The target is a bacterial methylated-DNA--protein-cysteine methyltransferase.

Target sequence: MIVQPPETLTLDRIATPIGTALVVTDEAGVLRAFNWTDYEDRMLAWVARRYPKAALVEGRSPARPALEAYFAGDLGALSAVPWDGAGTAFQRKVWAALCAIPVGETWSYARLAQAIGRPTAVRAVGLANGSNPVALVVPCHRVIGSDGSLTGYGGGLPRKRWLLAHEGASFRDRLAA

Starting binder: MKLTDEERKILKMYLSFAGVETDDLSDREMAKIIYLIIKEMEDPDPDDQPEMYKVMEKYKKEVGF

Here is the predicted structure of the unmutated complex.
């Protein structure tokens, strides 16, 4: 084995307009997990399962400037953040395809399935999208229903709505309906 | 077949992530859809969503798997 798993993961807590972001990076500055404080227990449990030998320490992540720039209006700032979700081959295909969705655009679940060459596996692609451990930087929030409905989001629908609006994307707001 | 309230919340959450509307689905229908999703995945990993797989293992026989 020529690649070692991370020995230390740094957790940074970053204030944003939609809550405190939890950002986990390794020694090389690669983003390994991202979520929001109201989902902290689930994220930390996942980190512990995926990286059982790594020490998790509080600190400042090198991803912080890009995140701060994104929320300040530099909508392209996150594309340069390196990440690794430690997923299966299927999940990695889906997550890589998510990164091709431009800021301000959305794809349907069907379009995402087509993009990875699995047009008949729409719901499996959707679950892989929802299992994205590196939210925001891998833009799972940009996948919506074919009718424009927001469907689900691991950070909650209010955050998905905010992120899409911040990015200038079109969607249906089903809260009133 | 009847899920507990917590089991139902878990399945509804993962179905909503997959873009599936659950309001009109029975507990059996929700479980069946999750099994079909897992079957379509090339290389499913139970450690990714252990709470979901725990529910699915509990009801495996009842949904025909």
């Amino acid at each position: 084995m020529i690649v070692q798993p991370p020995e230390t993961l740094t957790l940074d807590r970053i204030a944003t307009p939609i809550g405190t972001a939890l950002v986990v990076t390794d020694e090389a500055g690669v983003l390994r997990a991202f979520n929001w404080t109201d989902y902290e227990d689930r994220m930390l449990a996942w980190v512990a399962r995926r990286y059982p030998k790594a020490a998790l320490v509080e600190g400042r992540s090198p991803a912080r400037p890009a995140l701060e720039a994104y929320f300040a209006g530099d909508l392209g700032a996150l594309s340069a953040v390196p990440w690794d979700g430690a997923g299966t081959a299927f999940q990695r295909k889906v997550w890589a395809a998510l990164c091709a969705i431009p800021v301000g655009e959305t794809w349907s679940y069907a379009r995402l399935a087509q993009a990875i060459g699995r047009p008949t596996a729409v719901r499996a692609v959707g679950l892989a999208n929802g299992s994205n451990p590196v939210a925001l930087v891998v833009p799972c929030h940009r996948v919506i229903g074919s009718d424009g409905s927001l469907t689900g989001y691991g950070g909650g629908l209010p955050r998905k709505r905010w992120l899409l609006a911040h990015e200038g994307a079109s969607f249906r707001d089903r809260l009133a309906a | 077949m009847k899920l507990t309230d917590e089991e139902r919340k878990i399945l509804k959450m993962y179905l909503s992530f997959a873009g599936v509307e659950t309001d009109d689905l029975s507990d059996r229908e929700m479980a069946k859809i999750i099994y079909l999703i897992i079957k379509e995945m090339e290389d499913p990993d139970p450690d990714d969503q252990p709470e979901m797989y725990k529910v699915m293992e509990k009801y495996k026989k009842e949904v025909g798997f």

All structures and changes in binding described here were computed, not measured.

## Trial 1: positions 26, 42 and 43

The binder received asparagine in place of Ser26, aspartate in place of Glu42 and glutamate in place of Asp43. Ser26 had no steady contact. Glu42 lay against the target's Phe90 and formed salt bridges with its Lys93 and Arg118, while Asp43 hydrogen-bonded to target Thr88 and the backbone of Ala89 and Phe90.

Computed binding went down. The shorter Asp42 lost Lys93, and Glu43 kept only the Ala89 hydrogen bond. Either loss may have contributed.

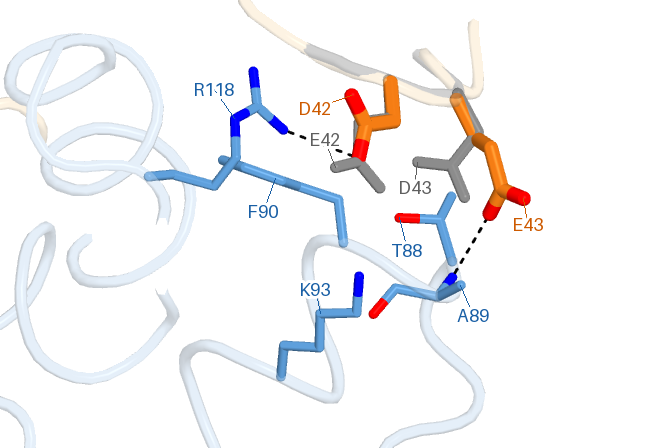
Glu43 and Asp42 near target Thr88, Phe90, Lys93 and Arg118, with old side chains gray, new ones orange and target residues blue. Here and below, any dashes link polar atoms that lie close in one sampled model; some don't hold up in repeat predictions, and the text doesn't count them.

## Trial 2: positions 37, 42, 43 and 49

This trial put valine in place of Ile37, tyrosine in place of Glu42, asparagine in place of Asp43 and histidine in place of Gln49. Ile37, in the binder's second helix, rested on target Arg123, Ala124 and Leu127, and Gln49 hydrogen-bonded to target Ser131.

The variant ranked far worse and could not be placed reliably. Removing two loop charges while shrinking a nonpolar contact may have been responsible.

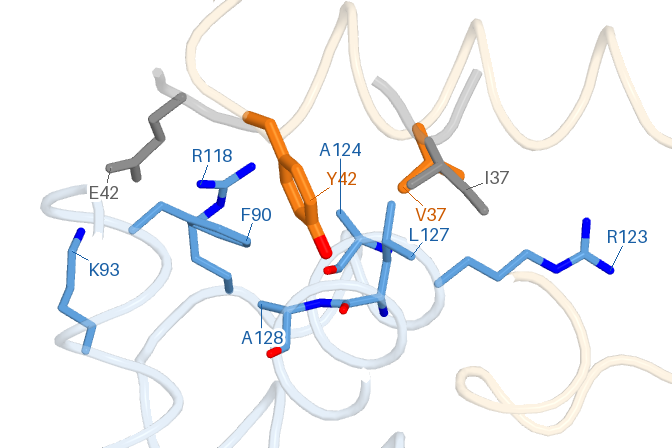
Tyr42 and Val37, overlaid on the earlier pose, near target Phe90, Arg118 and Leu127.

## Trial 3: positions 37, 41, 43 and 52

The mutations were asparagine in place of Ile37, alanine in place of Met41, tryptophan in place of Asp43 and tyrosine in place of Met52. Ile37 and Met52 both touched target Leu127, Met41 grazed it, and Asp43 bonded to the Thr88 loop.

The calculation strongly disfavored the set and gave no dependable pose. Less nonpolar cover for Leu127 was one plausible cause.

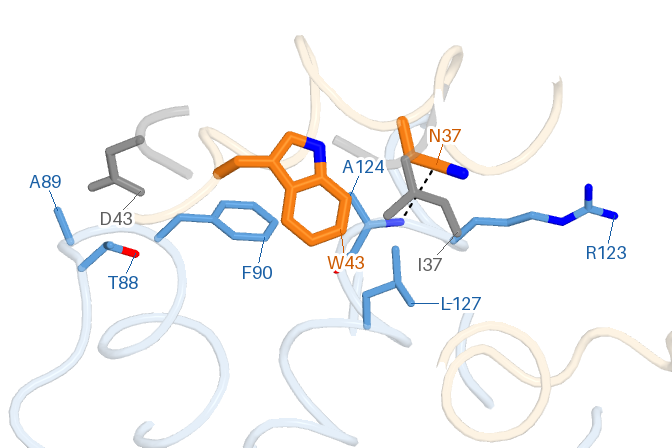
Asn37 and Trp43 with target Thr88, Phe90, Arg123 and Leu127.

## Trial 4: position 14

Methionine went in place of Tyr14, a first-helix residue lying against target Leu127.

Computed binding was essentially unchanged, and the starting design stayed. Methionine kept the contact, suggesting that it needed nonpolar surface more than a ring or hydroxyl.

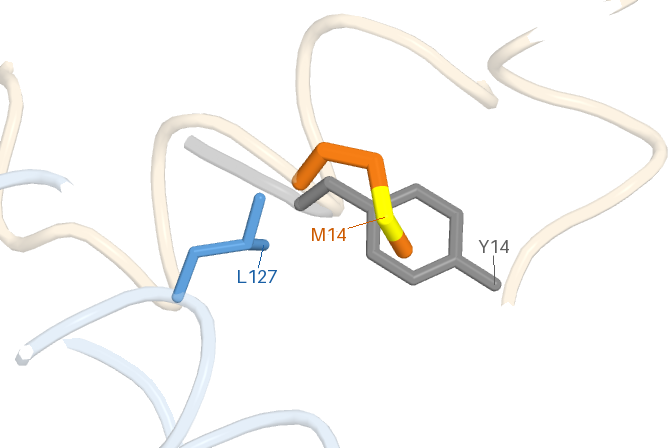
Methionine in place of Tyr14, beside target Leu127.

## Trial 5: position 16

Aspartate was tried in place of Ser16, whose backbone hydrogen-bonded to that of target Gly152.

The two designs ranked about level, so serine stayed. Asp16 kept that bond and added another to the Gly152 backbone, with no evident benefit.

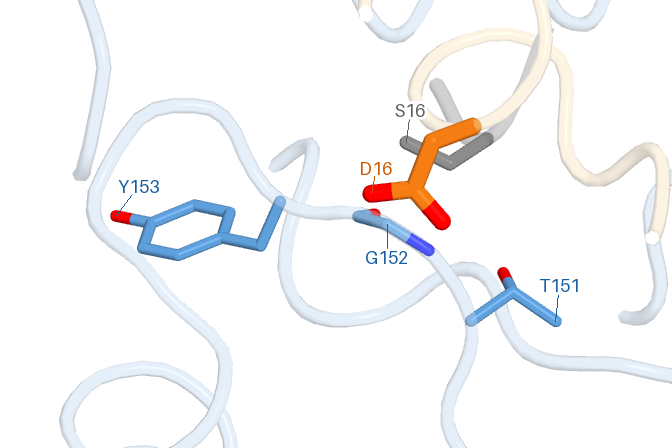
Aspartate in place of Ser16, near target Thr151, Gly152 and Tyr153.

## Trial 6: positions 18, 33 and 42

The binder took glycine in place of Ala18, leucine in place of Ile33 and methionine in place of Glu42. Ala18 sat against target Gly126 and Leu127, Ile33 met Arg123, and Glu42 supplied its salt bridges.

The variant came out far behind in the prediction, its position uncertain. Glycine may have loosened the first helix, and methionine could not form salt bridges.

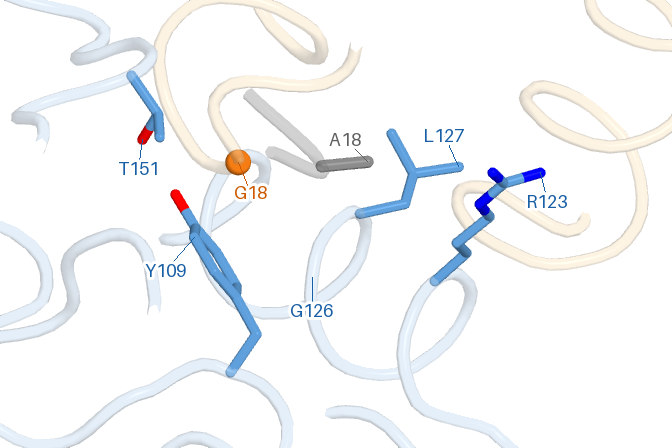
Gly18, overlaid on the earlier pose, near target Arg123, Gly126 and Leu127.

## Trial 7: position 17

Tryptophan went in place of Phe17, which lay against target Gly130, Tyr153 and Gly154 from the first helix.

Computed binding went up, making this the best design so far. Trp17 kept both glycine contacts and exchanged Tyr153 for Arg42 and Ser131. Glycines leave backbone exposed, and the broader ring probably covered that surface better.

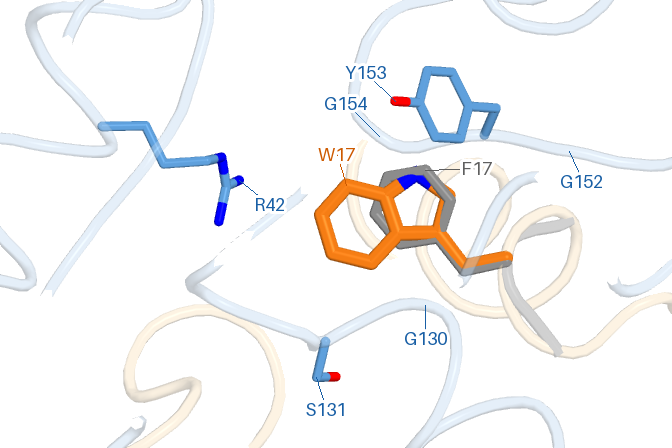
Tryptophan in place of Phe17, among target Arg42, Gly130, Ser131 and Gly154.

## Trial 8: positions 20, 42 and 48

The Trp17 design received isoleucine in place of Val20, proline in place of Glu42 and glycine in place of Asp48. Val20 touched target Arg123. Asp48, like Glu42 a loop acid, paired with target Arg50 and hydrogen-bonded to Trp46 and Gln91.

This was expected to be a much weaker binder, and no trustworthy pose emerged. Proline and glycine removed salt bridges and may also have reshaped the loop.

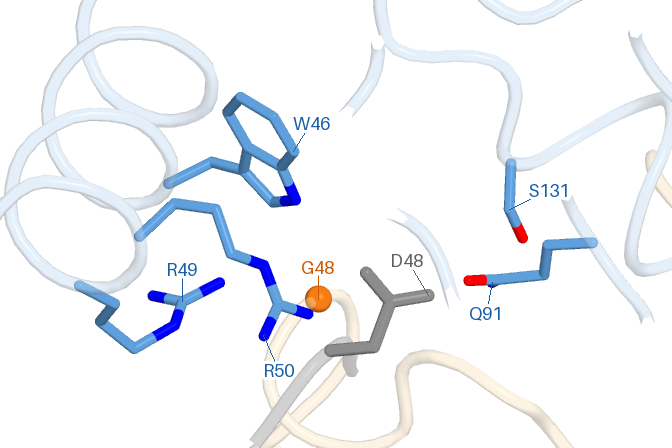
Gly48, overlaid on the earlier pose, near target Trp46, Arg50 and Gln91.

## Trial 9: positions 14, 16, 19 and 43

This trial combined lysine in place of Tyr14, valine in place of Ser16, tryptophan in place of Gly19 and threonine in place of Asp43. The old residues met target Leu127, Gly152, Tyr109 and Thr88 respectively, Gly19 only faintly.

It ranked far worse, without a reliable placement. A charge beside Leu127 or bulk in the turn at position 19 could have explained this.

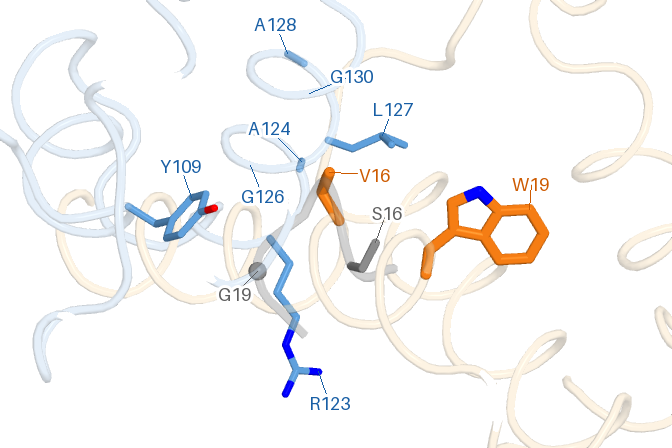
Trp19 and Val16, overlaid on the earlier pose, near target Tyr109, Gly126 and Leu127.

## Trial 10: positions 13, 40, 42 and 48

The mutations were leucine in place of Met13, alanine in place of Glu40, aspartate in place of Glu42 and tyrosine in place of Asp48. Met13 touched target Arg42, and Glu40 met Arg118, Ala121 and Ala124. The other two acids held their salt bridges.

The calculation disfavored the combination. Tyr48 spread across target Trp46, Arg50, Gly87, Gln91, Trp95 and Pro133, but Leu13 only brushed Arg42, and Ala40 and Asp42 kept just their Arg118 links. Those losses may have outweighed the ring's gains.

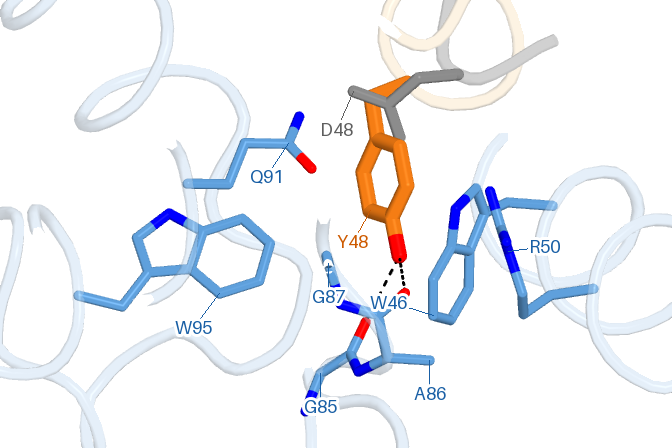
Tyrosine in place of Asp48, among target Trp46, Arg50, Gln91 and Trp95.

## Trial 11: position 13

Tryptophan was tried in place of Met13, the first helix's contact with target Arg42.

The prediction showed no real difference, so methionine stayed. Trp13 met target Tyr39 and Gly154 instead, apparently an even exchange.

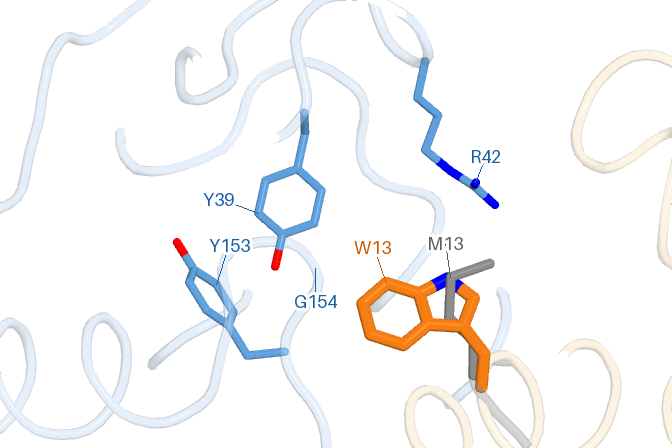
Tryptophan in place of Met13, near target Tyr39, Arg42 and Gly154.

## Trial 12: positions 17, 18, 41 and 42

The binder took glutamine in place of Trp17, histidine in place of Ala18, threonine in place of Met41 and aspartate in place of Glu42. Trp17 covered target Gly130, Ala18 and Met41 touched Leu127, and Glu42 bridged Lys93 and Arg118.

Computed binding went down sharply, and the pose became uncertain. Polar groups probably suited the surface around Leu127 and Gly130 poorly.

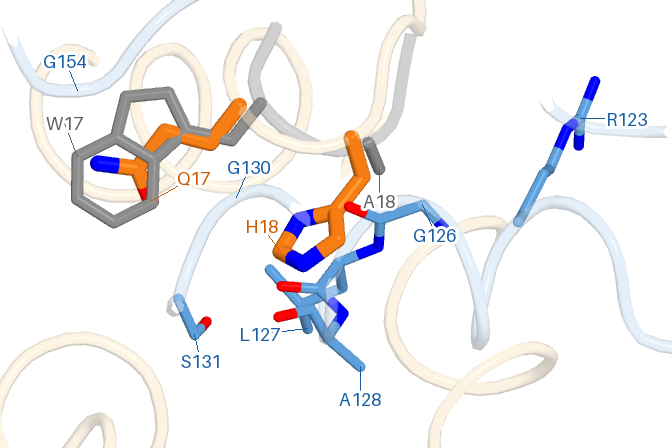
Gln17 and His18, overlaid on the earlier pose, near target Gly126, Leu127 and Gly130.

## Trial 13: positions 47, 48 and 65

This trial put alanine in place of Asp47, tryptophan in place of Asp48 and valine in place of Phe65. Asp47's backbone bonded to target Arg49, Asp48 engaged Trp46, Arg50 and Gln91, and Phe65 had no lasting contact.

The variant came out ahead in the prediction, and all three mutations were carried forward. Ala47 kept the backbone bond. Trp48 gave up the salt bridge but lay against target Trp46, Ala86, Gly87, Gln91, Trp95 and Pro133, still hydrogen-bonding to Gln91. Filling this partly aromatic patch probably helped, although the mutation was never tested alone.

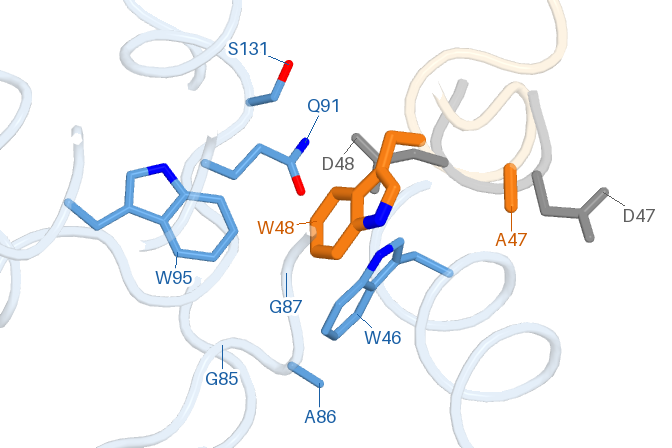
Trp48 and Ala47 with target Trp46, Gly87, Gln91 and Trp95.

## Trial 14: positions 16, 18, 42 and 52

The mutations were glycine in place of Ser16, arginine in place of Ala18, leucine in place of Glu42 and lysine in place of Met52. Ser16 bonded to target Gly152, Ala18 and Met52 touched Leu127, and Glu42 paired with Lys93 and Arg118.

The design ranked far worse and found no convincing position. Adding positive charges and removing an acid probably suited this arginine-rich face badly.

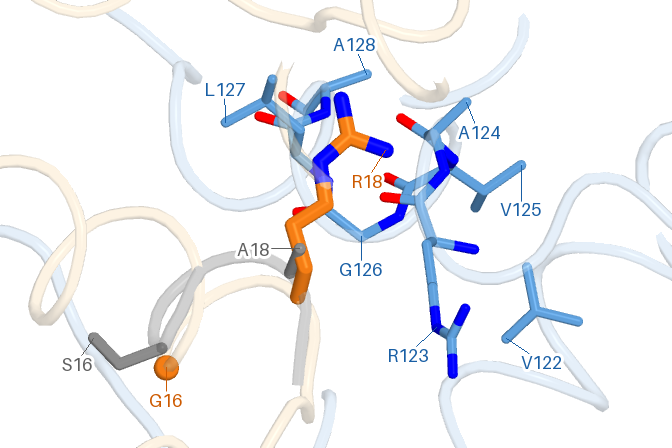
Arg18 and Gly16, overlaid on the earlier pose, near target Arg123, Gly126 and Leu127.

## Trial 15: position 45

Tryptophan went in place of Asp45, a loop residue that only grazed target Thr88.

The calculation strongly disfavored it. Trp45 found no steady partner, binder Glu42 lost Phe90 and Lys93, and Ser16 lost its Gly152 bond. The aspartate may have supported the loop's shape or complemented the target's positive charge.

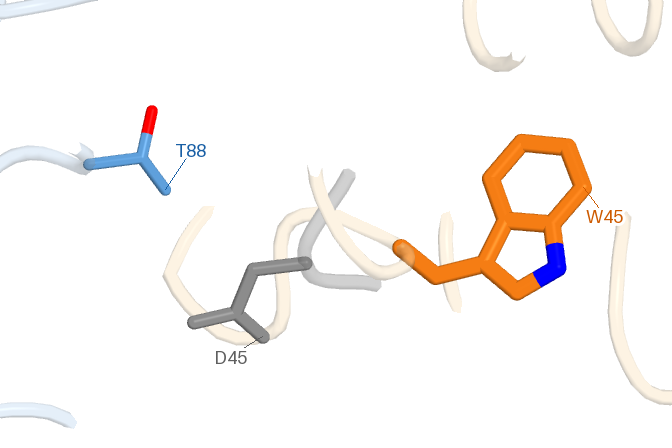
Tryptophan in place of Asp45, near target Thr88.

## Trial 16: positions 13, 43, 49 and 62

The binder received leucine in place of Met13, glutamate in place of Asp43, proline in place of Gln49 and alanine in place of Glu62. Met13 touched target Arg42, Asp43 bonded to Thr88, Ala89 and Phe90, and Gln49 met Leu127 and Ser131. Glu62 had no steady contact.

Computed binding went up, and all four were kept. The pose shifted: Pro49 met target Arg49, Trp17 gained Leu127 and Ser131, and Met41 gained Phe90. Yet Glu43 made none of the old hydrogen bonds, and Ser16 lost its own. Proline may have stiffened the loop, but the contacts did not clearly explain the gain.

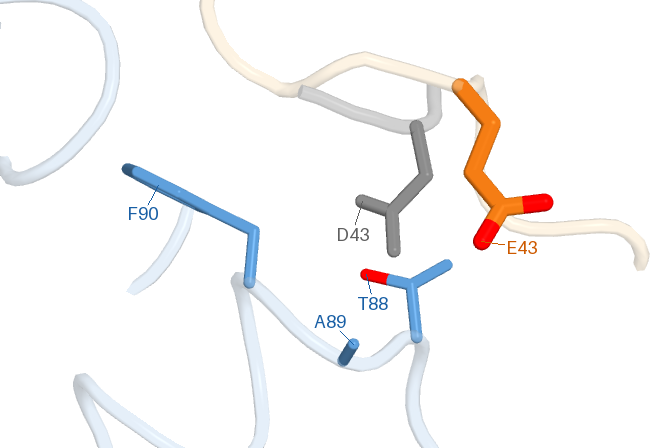
Glutamate in place of Asp43, near target Thr88, Ala89 and Phe90.

## What the predictions favor

The design from trial 16 was the best overall, and was expected to be a far stronger binder than the start.

Final binder: MKLTDEERKILKLYLSWAGVETDDLSDREMAKIIYLIIKEMEEPDPAWPPEMYKVMEKYKKAVGV

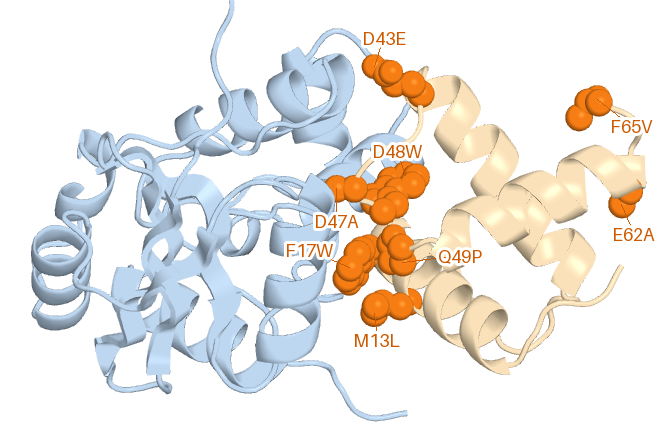
The whole final complex, with the target pale blue, the binder pale orange and side chains that differ from the start as orange spheres.

The predictions favored nonpolar cover for the target helix running from Arg123 to Ser131. In the confidently modelled final complex, binder Tyr14, Trp17, Ile37, Met41 and Trp48 gathered around target Leu127, while Ala18 and Val20 met Arg123. Tryptophan at 17 was the only improvement isolated to one mutation, and methionine served about as well as tyrosine at 14. A large ring at 48 also appeared useful, though it ended on Leu127, away from the Trp46 patch where it first sat.

In the binder's loop, the favored designs kept Glu42 paired with target Arg118, an acid at 43 beside Thr88, and Asp45, which finally bonded to Gln91. Binder positions 40 and 47 held Arg118 and Arg49 through backbone hydrogen bonds, and Pro49 rested against Arg49.

The predictions argued against tryptophan at 45. Variants that replaced Glu42 or Ala18, shrank Ile37 or put positive charge near Leu127 also ranked worse, but each carried several mutations, so those cautions are less certain.